The starting design is a 68-residue minibinder that lays two helices against a mostly helical surface of transcription initiation factor IIB from Halococcus morrhuae. All structures and binding effects described here come from computation, and none has been measured in a lab.

Target sequence: MAEALDVLETIAKRLDLGREAREQTVEVYVEAALSNLPDGRSTELTVAAAIVHGTRASGEPRPSGCIAESAAVEADSLHRVSNFLSRELDRPVVFCPPEDYLEYLSGELQLDTSTVAGAEQMLGAIDGSVLAGKDPVGFAGAALYLAAGGEVTQREIARITGITTETLRVRVRDCRTAEEVS

Starting binder: NFLSREDPKELFREFKRRLRKAMRKLDESGGNGDERWDVFLEITKEVQEEMKAKQAEAEEEARRRRRR

Modelled complex:
Amino acid sequence: MAEALDVLETIAKRLDLGREAREQTVEVYVEAALSNLPDGRSTELTVAAAIVHGTRASGEPRPSGCIAESAAVEADSLHRVSNFLSRELDRPVVFCPPEDYLEYLSGELQLDTSTVAGAEQMLGAIDGSVLAGKDPVGFAGAALYLAAGGEVTQREIARITGITTETLRVRVRDCRTAEEVS
Amino acid sequence: NFLSREDPKELFREFKRRLRKAMRKLDESGGNGDERWDVFLEITKEVQEEMKAKQAEAEEEARRRRRR
Repeated sequence: MAEALDVLETIAKRLDLGREAREQTVEVYVEAALSNLPDGRSTELTVAAAIVHGTRASGEPRPSGCIAESAAVEADSLHRVSNFLSRELDRPVVFCPPEDYLEYLSGELQLDTSTVAGAEQMLGAIDGSVLAGKDPVGFAGAALYLAAGGEVTQREIARITGITTETLRVRVRDCRTAEEVS
Repeated sequence: NFLSREDPKELFREFKRRLRKAMRKLDESGGNGDERWDVFLEITKEVQEEMKAKQAEAEEEARRRRRR
């Protein structure tokens, strides 16, 4: 069995990837490998980049910081190789809205379904102009923080997601502002 | 082997073709999600082994040409 498939299964278990996300990841990885795109890069880095693509294509995204940590690769390297695969394979990295991150993050933070529903409502009130050009993970984390009503801290969310506490604080303010107007 | 060349696009299309065929057979026999993943992994291993074999043949041929 190829080393890359063992690496993929290990990381997929750490990230709790569903069947469709794993299948999409294998397809991306196989296309990259057949096109000789790994070319001296570590197996972990190439597989992690394929996971970025596969999880987003399946609508089951994971924060890129979580993928990087699970694969033991640098986040900056992960971003570069993910973009490289996007260009070379003509596969744009799929955009996932903040709502798509809630199931994974709530599981990691041990939050219940009523909290997730509250976070979804908050995210729905945010104007698209506020969302544009910003990492959706920050909004997902902020919405969960506010909906959890003190069950989790901003520091815990920042640690799980890989976003900074400063960024999270700003996203929390954005969510509060949107809630006041609605 | 249905692979006509070392063209990456053709190899990927062949991978997808084998995968679709295997999935249809599994659906017809009533296979489940765990069996689906096993088939996915098996097809992937087959394609990778064929790629490695073609690489090894190309490297051996290049060595022969240099000696001559």

On the binder's first helix, Pro8, Leu11, Phe12 and Phe15 cover the target's Val30, Leu34 and neighbouring residues, while Lys16 forms a salt bridge with target Glu27. From the second helix, Trp37 lies against the target's Leu8, Arg22, Glu23 and Val26 and hydrogen-bonds to its Glu9, and Arg36 pairs with target Glu23. Binder Phe40, Leu41, Thr44, Lys45 and Met51 continue the interface over target Glu23, Val26, Leu5 and Leu34. Each round is compared with the parent, meaning the best design so far.

Round 1 tries S29K/V47L, and predicted affinity is about the same. Binder position 29 makes no lasting contact as either serine or lysine. Leu47 reaches the target's Leu34 more fully than valine does, but the added hydrophobic contact brings no net gain in this pair. The starting design remains the parent.

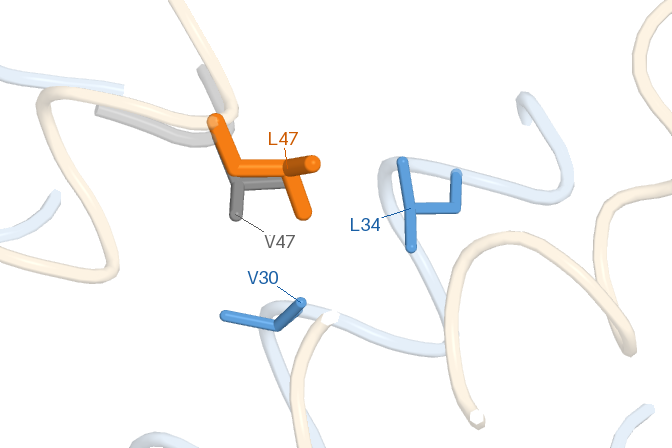
V47L beside target Val30 and Leu34, with the old side chain in gray, the new one in orange and target residues in blue. The close-ups each come from a single predicted structure, whose polar contacts are dashed; the text goes by what most predictions agree on, which may be fewer bonds.

In round 2, R36N/Q48R underperforms in silico. The binder loses the arginine that pairs with target Glu23, and gains a long, charged side chain where Gln48 skims target Ala2, Leu5 and Tyr29. The mutant cannot be placed reliably on the target, and either mutation could be responsible.

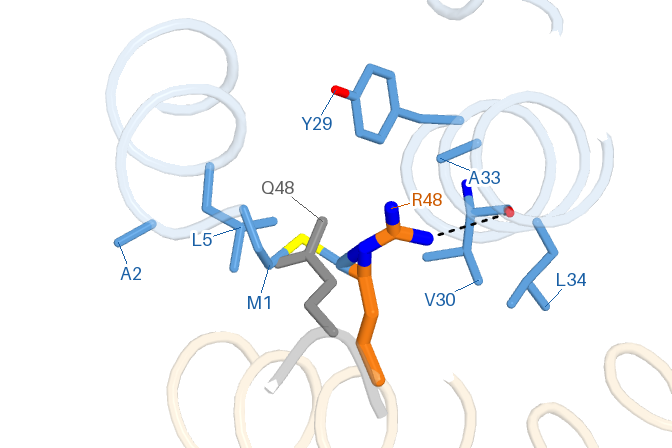
Q48R with target Met1, Ala2, Leu5, Tyr29, Val30, Ala33 and Leu34.

With P8L in round 3, the modelled interaction gets weaker. The parent's Pro8 rests against target Leu34 and Ser35, whereas the mutant's placement is uncertain. Proline is compact and often suits the start of a helix, so leucine may disturb either the fit or the local backbone.

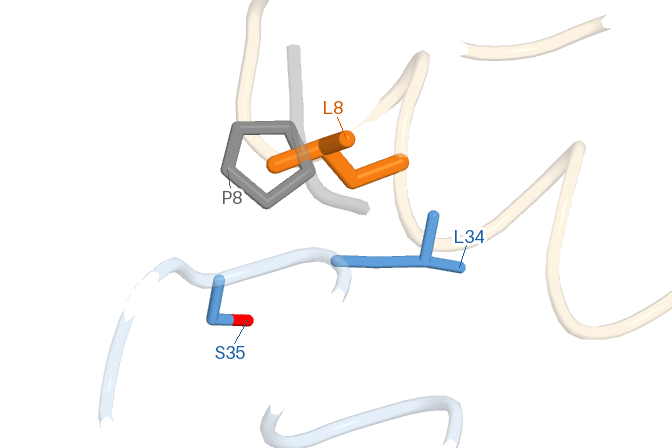
P8L near target Leu34 and Ser35.

Round 4 brings F40Y/E59K, and predicted affinity is higher. Tyr40 keeps phenylalanine's contacts with target Glu23 and Val26, and also reaches and hydrogen-bonds to Glu27. Binder Thr44 picks up target Val30 as well. A ring tipped with a hydroxyl plausibly suits this border between hydrophobic and acidic surface. Position 59 stays clear of the target, but its charge reversal could still contribute, so the credit belongs to the pair. This design becomes the parent.

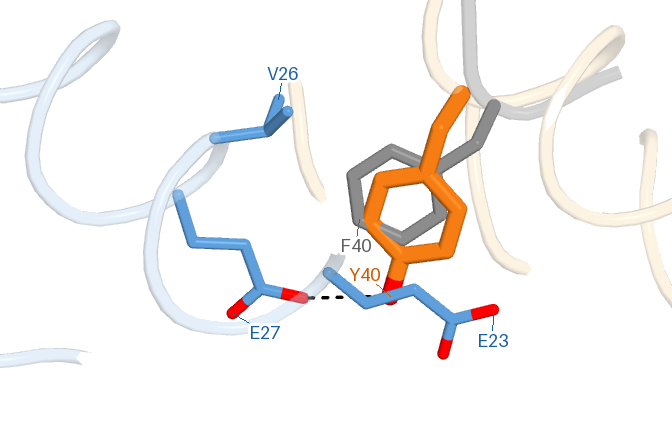
F40Y with target Glu23, Val26 and Glu27.

G33Q, in round 5, lowers predicted affinity. Binder Gly33 only grazes target Arg19, while glutamine lies against it and forms a hydrogen bond. These added contacts do not explain the loss. Glycine's backbone freedom may matter near the start of the second helix, and the parent keeps it.

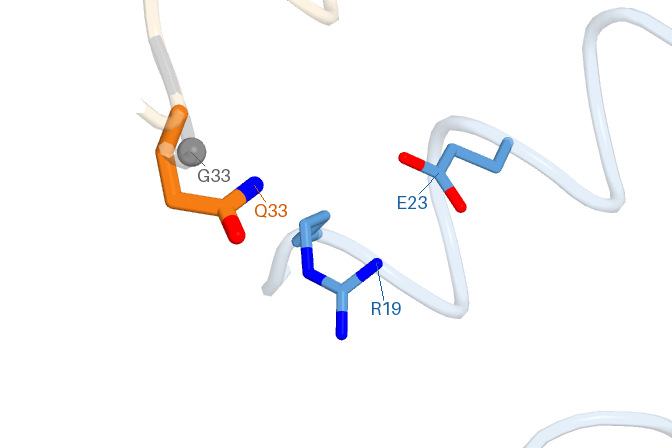
G33Q beside target Arg19 and Glu23.

Round 6 tests F15A, and the modelled interaction gets much weaker. The parent's Phe15 sits against target Val30, and with only a methyl group there the binder has no dependable placement. Removing the ring probably leaves a gap over this hydrophobic patch.

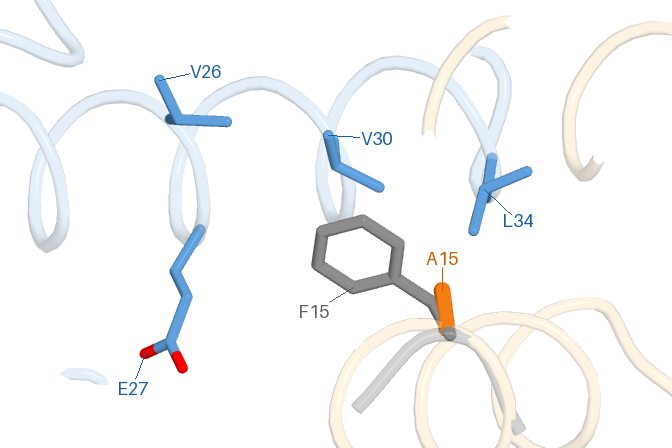
F15A with target Val26, Glu27, Val30 and Leu34.

F15V follows in round 7 and underperforms by a wide margin in silico. The binding arrangement is again uncertain. Valine is hydrophobic, but it is short and branches next to the backbone, so it likely cannot cover target Val30 as the ring does.

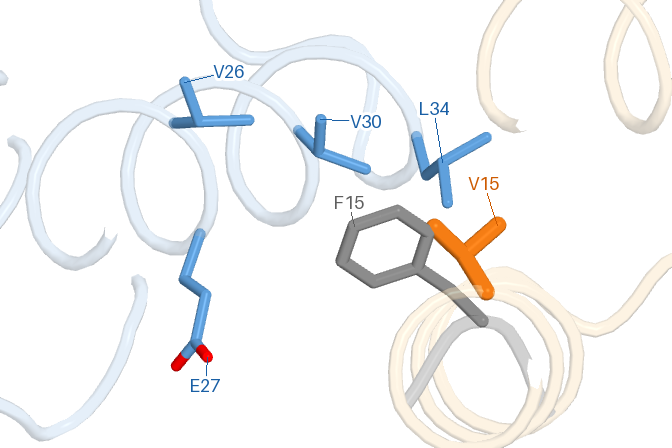
F15V with target Val26, Glu27, Val30 and Leu34.

For round 8, F15I/Q55E, predicted affinity is far lower. Besides replacing the ring, this puts a negative charge where binder Gln55 brushes target Asn36. No reliable complex emerges, and the effects cannot be separated. The result does agree with the alanine and valine variants in suggesting that a smaller aliphatic side chain is a poor substitute for Phe15.

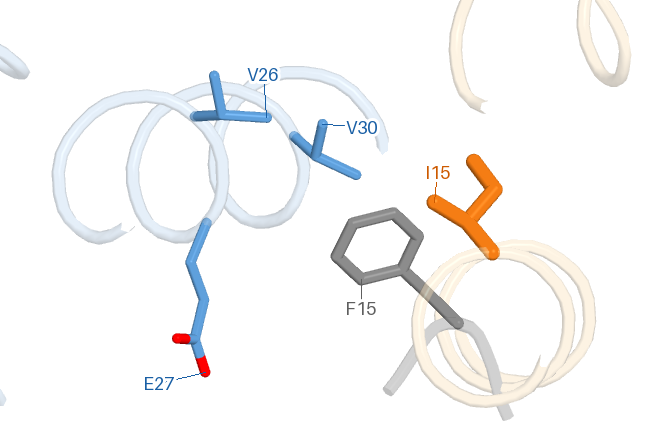
F15I with target Val26, Glu27 and Val30.

Round 9 combines P8L/L41M, which weakens the modelled interaction. In the parent, Pro8 contacts target Ser35 and Leu41 contacts target Leu5, but the mutant's position is unresolved. Since P8L alone also lost ground in an earlier parent, it is the likelier cause.

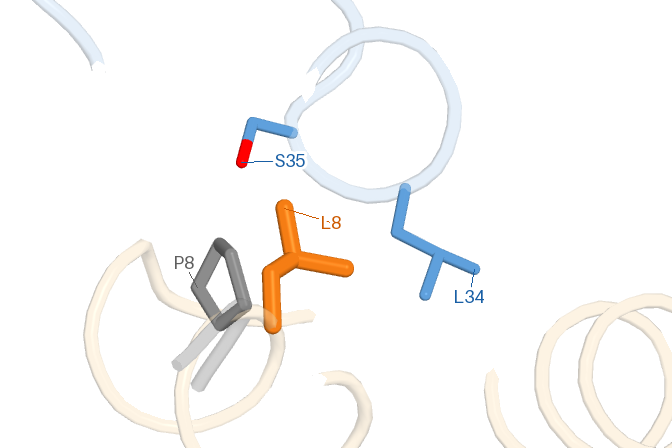
P8L, from the P8L/L41M variant, near target Leu34 and Ser35.

In round 10, F12Y/K16E falls far below the parent in silico, leaving no trustworthy view of the new contacts. Binder Phe12 spans target Glu27, Glu31 and Leu34, and Lys16 lightly touches Glu27. Glutamate at 16 could be repelled by this acidic stretch, and a hydroxyl at 12 could be hard to accommodate. Neither explanation is tested separately.

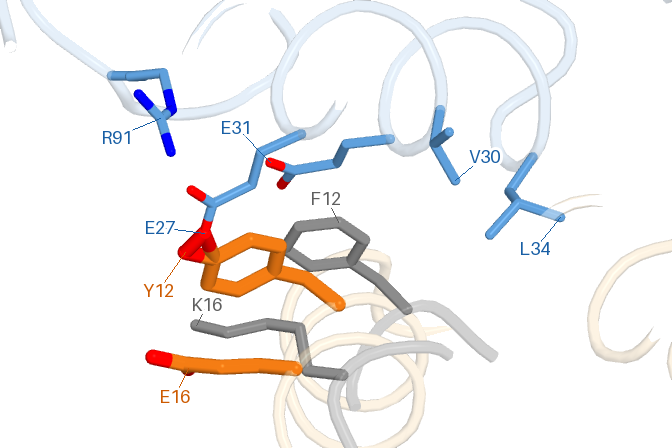
F12Y and K16E with target Glu27, Val30, Glu31, Leu34 and Arg91.

Round 11 is R36S, and predicted affinity is far higher. The parent's Arg36 makes a salt bridge with target Glu23, but it also presses against target Arg19, putting positive charges close together. Ser36 gives up both interactions and just grazes target Arg22.

The binder also shifts on the target. Its Pro8 moves from Ser35 to Leu34, its Phe15 gains Val26 and its Met23 meets the target's Glu23, while its Trp37 loses contact with Glu23 and the hydrogen bond to Glu9. Relief of repulsion and crowding probably allows a better overall seating. The asparagine tried here in round 2 also removed the charge, but it came with Q48R in a different parent, so it cannot show whether other neutral residues would serve. R36S joins F40Y/E59K in the new parent.

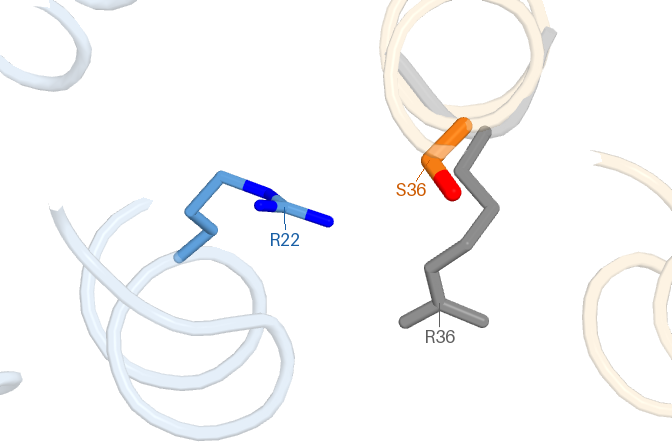
R36S near target Arg22, with the old binder overlaid on the new pose.

With F12W in round 12, the modelled interaction becomes much weaker. Phenylalanine fits along target Glu27, Glu31 and Leu34, while the tryptophan variant cannot be positioned with confidence. The larger indole may be too bulky. Together with the tyrosine-containing variant, this suggests little room to enlarge binder position 12.

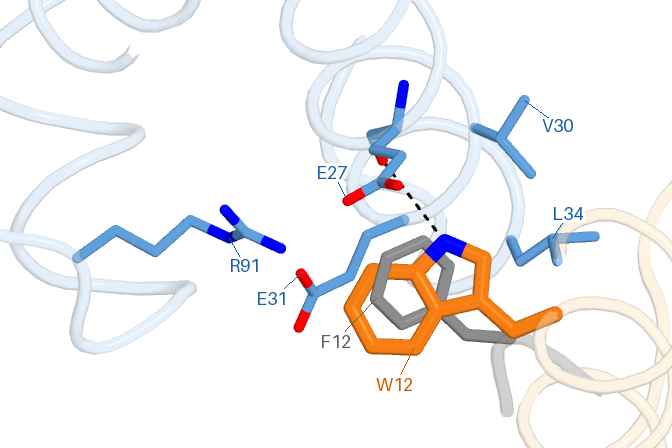
F12W with target Glu27, Val30, Glu31, Leu34 and Arg91.

Q55L, in round 13, leaves predicted affinity essentially unchanged. Neither glutamine nor leucine at binder position 55 keeps a contact with the target in this arrangement, so the extra hydrophobic surface appears to have nothing to cover. The parent retains Gln55.

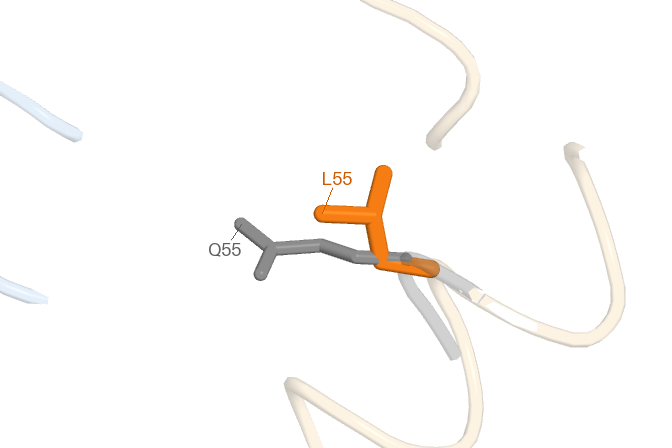
Q55L, with no target residue close enough to be drawn.

Round 14 tries L41M/Q55L, which performs on a par with the parent in silico. Met41 covers target Ala2 and Leu5 just as leucine does, binder Lys45 gains a contact with Ala2, and Leu55 still sits apart. Position 41 seems to accept a flexible hydrophobic residue of similar size, which supports P8L as the problem in round 9. Neither mutation is carried forward.

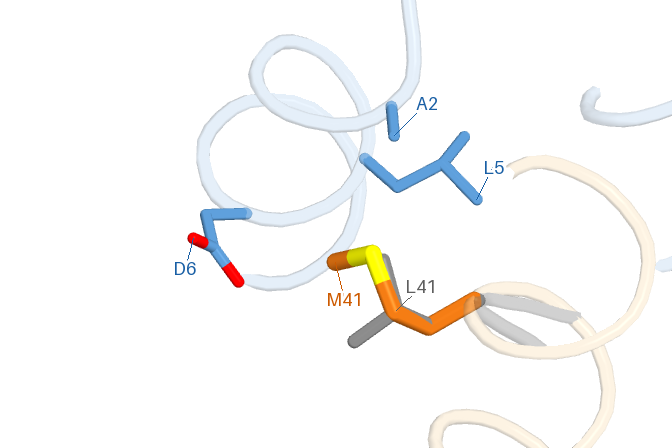
L41M with target Ala2, Leu5 and Asp6.

F15W/L19F in round 15 gives a much lower predicted affinity. Trp15 touches the same target residues as phenylalanine, namely Val26, Glu27 and Val30. Phe19 lies against target Glu23, where Leu19 only skimmed Glu27. Nearby, however, binder Pro8 and Phe12 both lose target Leu34, with Pro8 moving to Ser35, and binder Lys16 loses Glu27. The combined bulk may lever the first helix out of its seat, though neither mutation can be singled out.

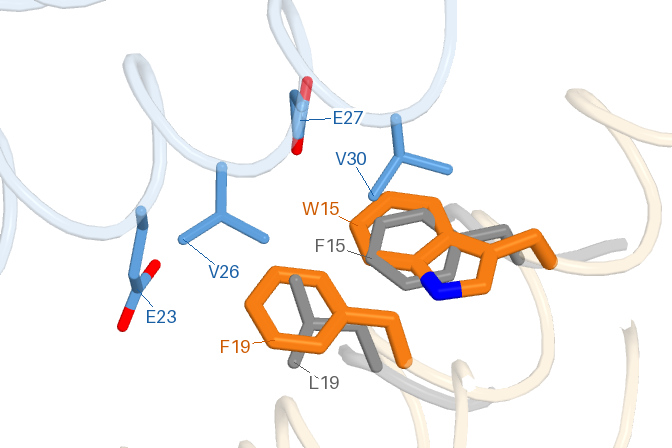
F15W and L19F with target Glu23, Val26, Glu27 and Val30.

In round 16, M23F/M51A sharply weakens the modelled interaction. Binder Met23 lies along target Arg19 and Glu23, and Met51 helps cover target Leu34. One mutation puts a rigid ring between charged side chains, and the other strips away hydrophobic cover. Either could be costly, and the predicted complex is too uncertain to distinguish them.

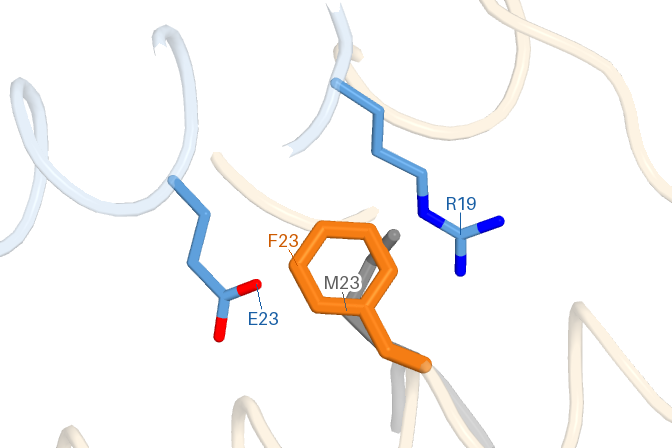
M23F beside target Arg19 and Glu23.

Round 17, L19F/V47A, underperforms heavily in silico and yields no settled binding arrangement. In this parent, Val47 contacts target Leu34, which alanine would struggle to reach, while Leu19 sits at the edge of target Glu27. Both variants containing Phe19 fare badly, which makes it suspect, but each also carries another interface mutation.

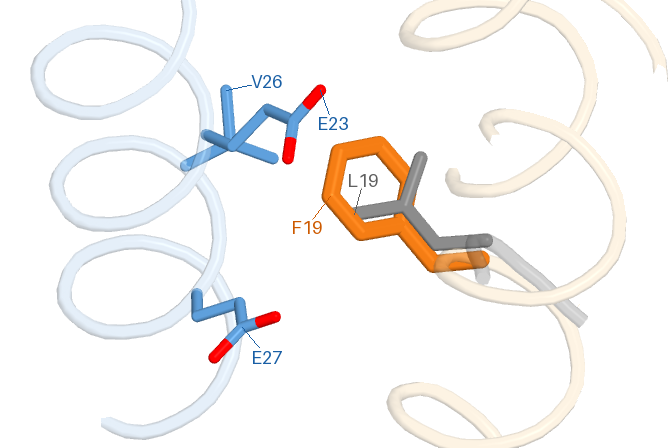
L19F with target Glu23, Val26 and Glu27.

With L41W/Q48K in round 18, predicted affinity drops steeply. Trp41 still contacts target Ala2 and Leu5, and Lys48 still touches target Met1, but Gln48's hydrogen bond to the backbone of Ala2 is gone. Binder Thr44 trades target Ala2 for Val30, Leu11 loses target Leu34, and Met23 loses target Glu23. Losses this widespread suggest that the bulky ring, the missing hydrogen bond or both unsettle the whole interface.

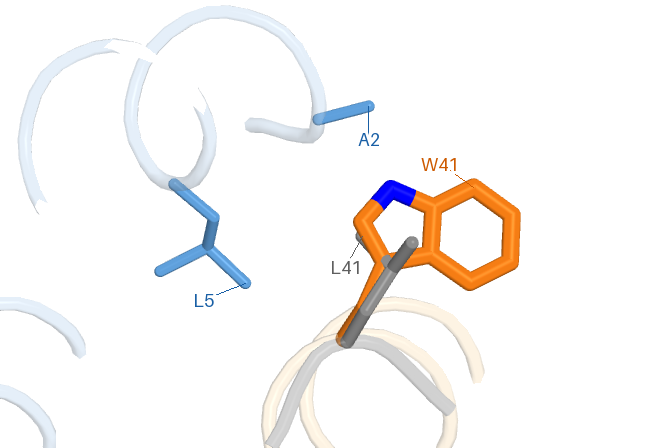
L41W against target Ala2 and Leu5.

The best design overall is the round 11 parent, F40Y/E59K/R36S. Its predicted affinity is far higher than that of the starting design, and its interface is modelled with confidence.

Final binder: NFLSREDPKELFREFKRRLRKAMRKLDESGGNGDESWDVYLEITKEVQEEMKAKQAEAKEEARRRRRR

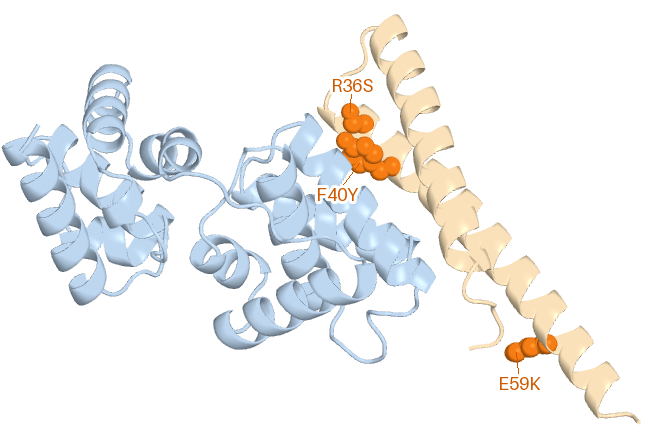
The whole final complex, with the target in pale blue, the binder in pale orange and side chains that differ from the start as orange spheres.

For this target, the predictions favor closely fitted hydrophobic cover over its Val26, Val30 and Leu34. On the binder, that means phenylalanine at both 12 and 15 and proline at 8, with Leu11, Val47 and Met51 completing the cover of Leu34. Shrinking Phe15 or enlarging Phe12 is heavily penalized, and every variant with a bulkier ring at 15 or a new one at 19, 23 or 41 also does poorly, although those mutations all came in pairs.

Along the second helix, the favored design keeps Trp37 against the target's Leu8, Glu9, Ala12 and Arg22. Tyr40 lies over the target's Arg22, Glu23 and Val26, without the Glu27 hydrogen bond seen in round 4. Leucine or methionine at binder position 41 suits target Ala2 and Leu5, with Thr44 alongside and Gln48 hydrogen-bonding to the Ala2 backbone. Both variants with a positive charge at 48 underperform, each with a second mutation.

At the charged rim, the predictions favor a small, neutral serine at binder position 36 and glycine at 33. The final model pairs binder Asp27 with target Arg19 and binder Asp34 with target Lys13, although Asp34 is also close to the like-charged Glu9, and it keeps Lys16 beside target Glu27. The charge to avoid is an arginine crowding the target's Arg19, even when it offers a salt bridge in return.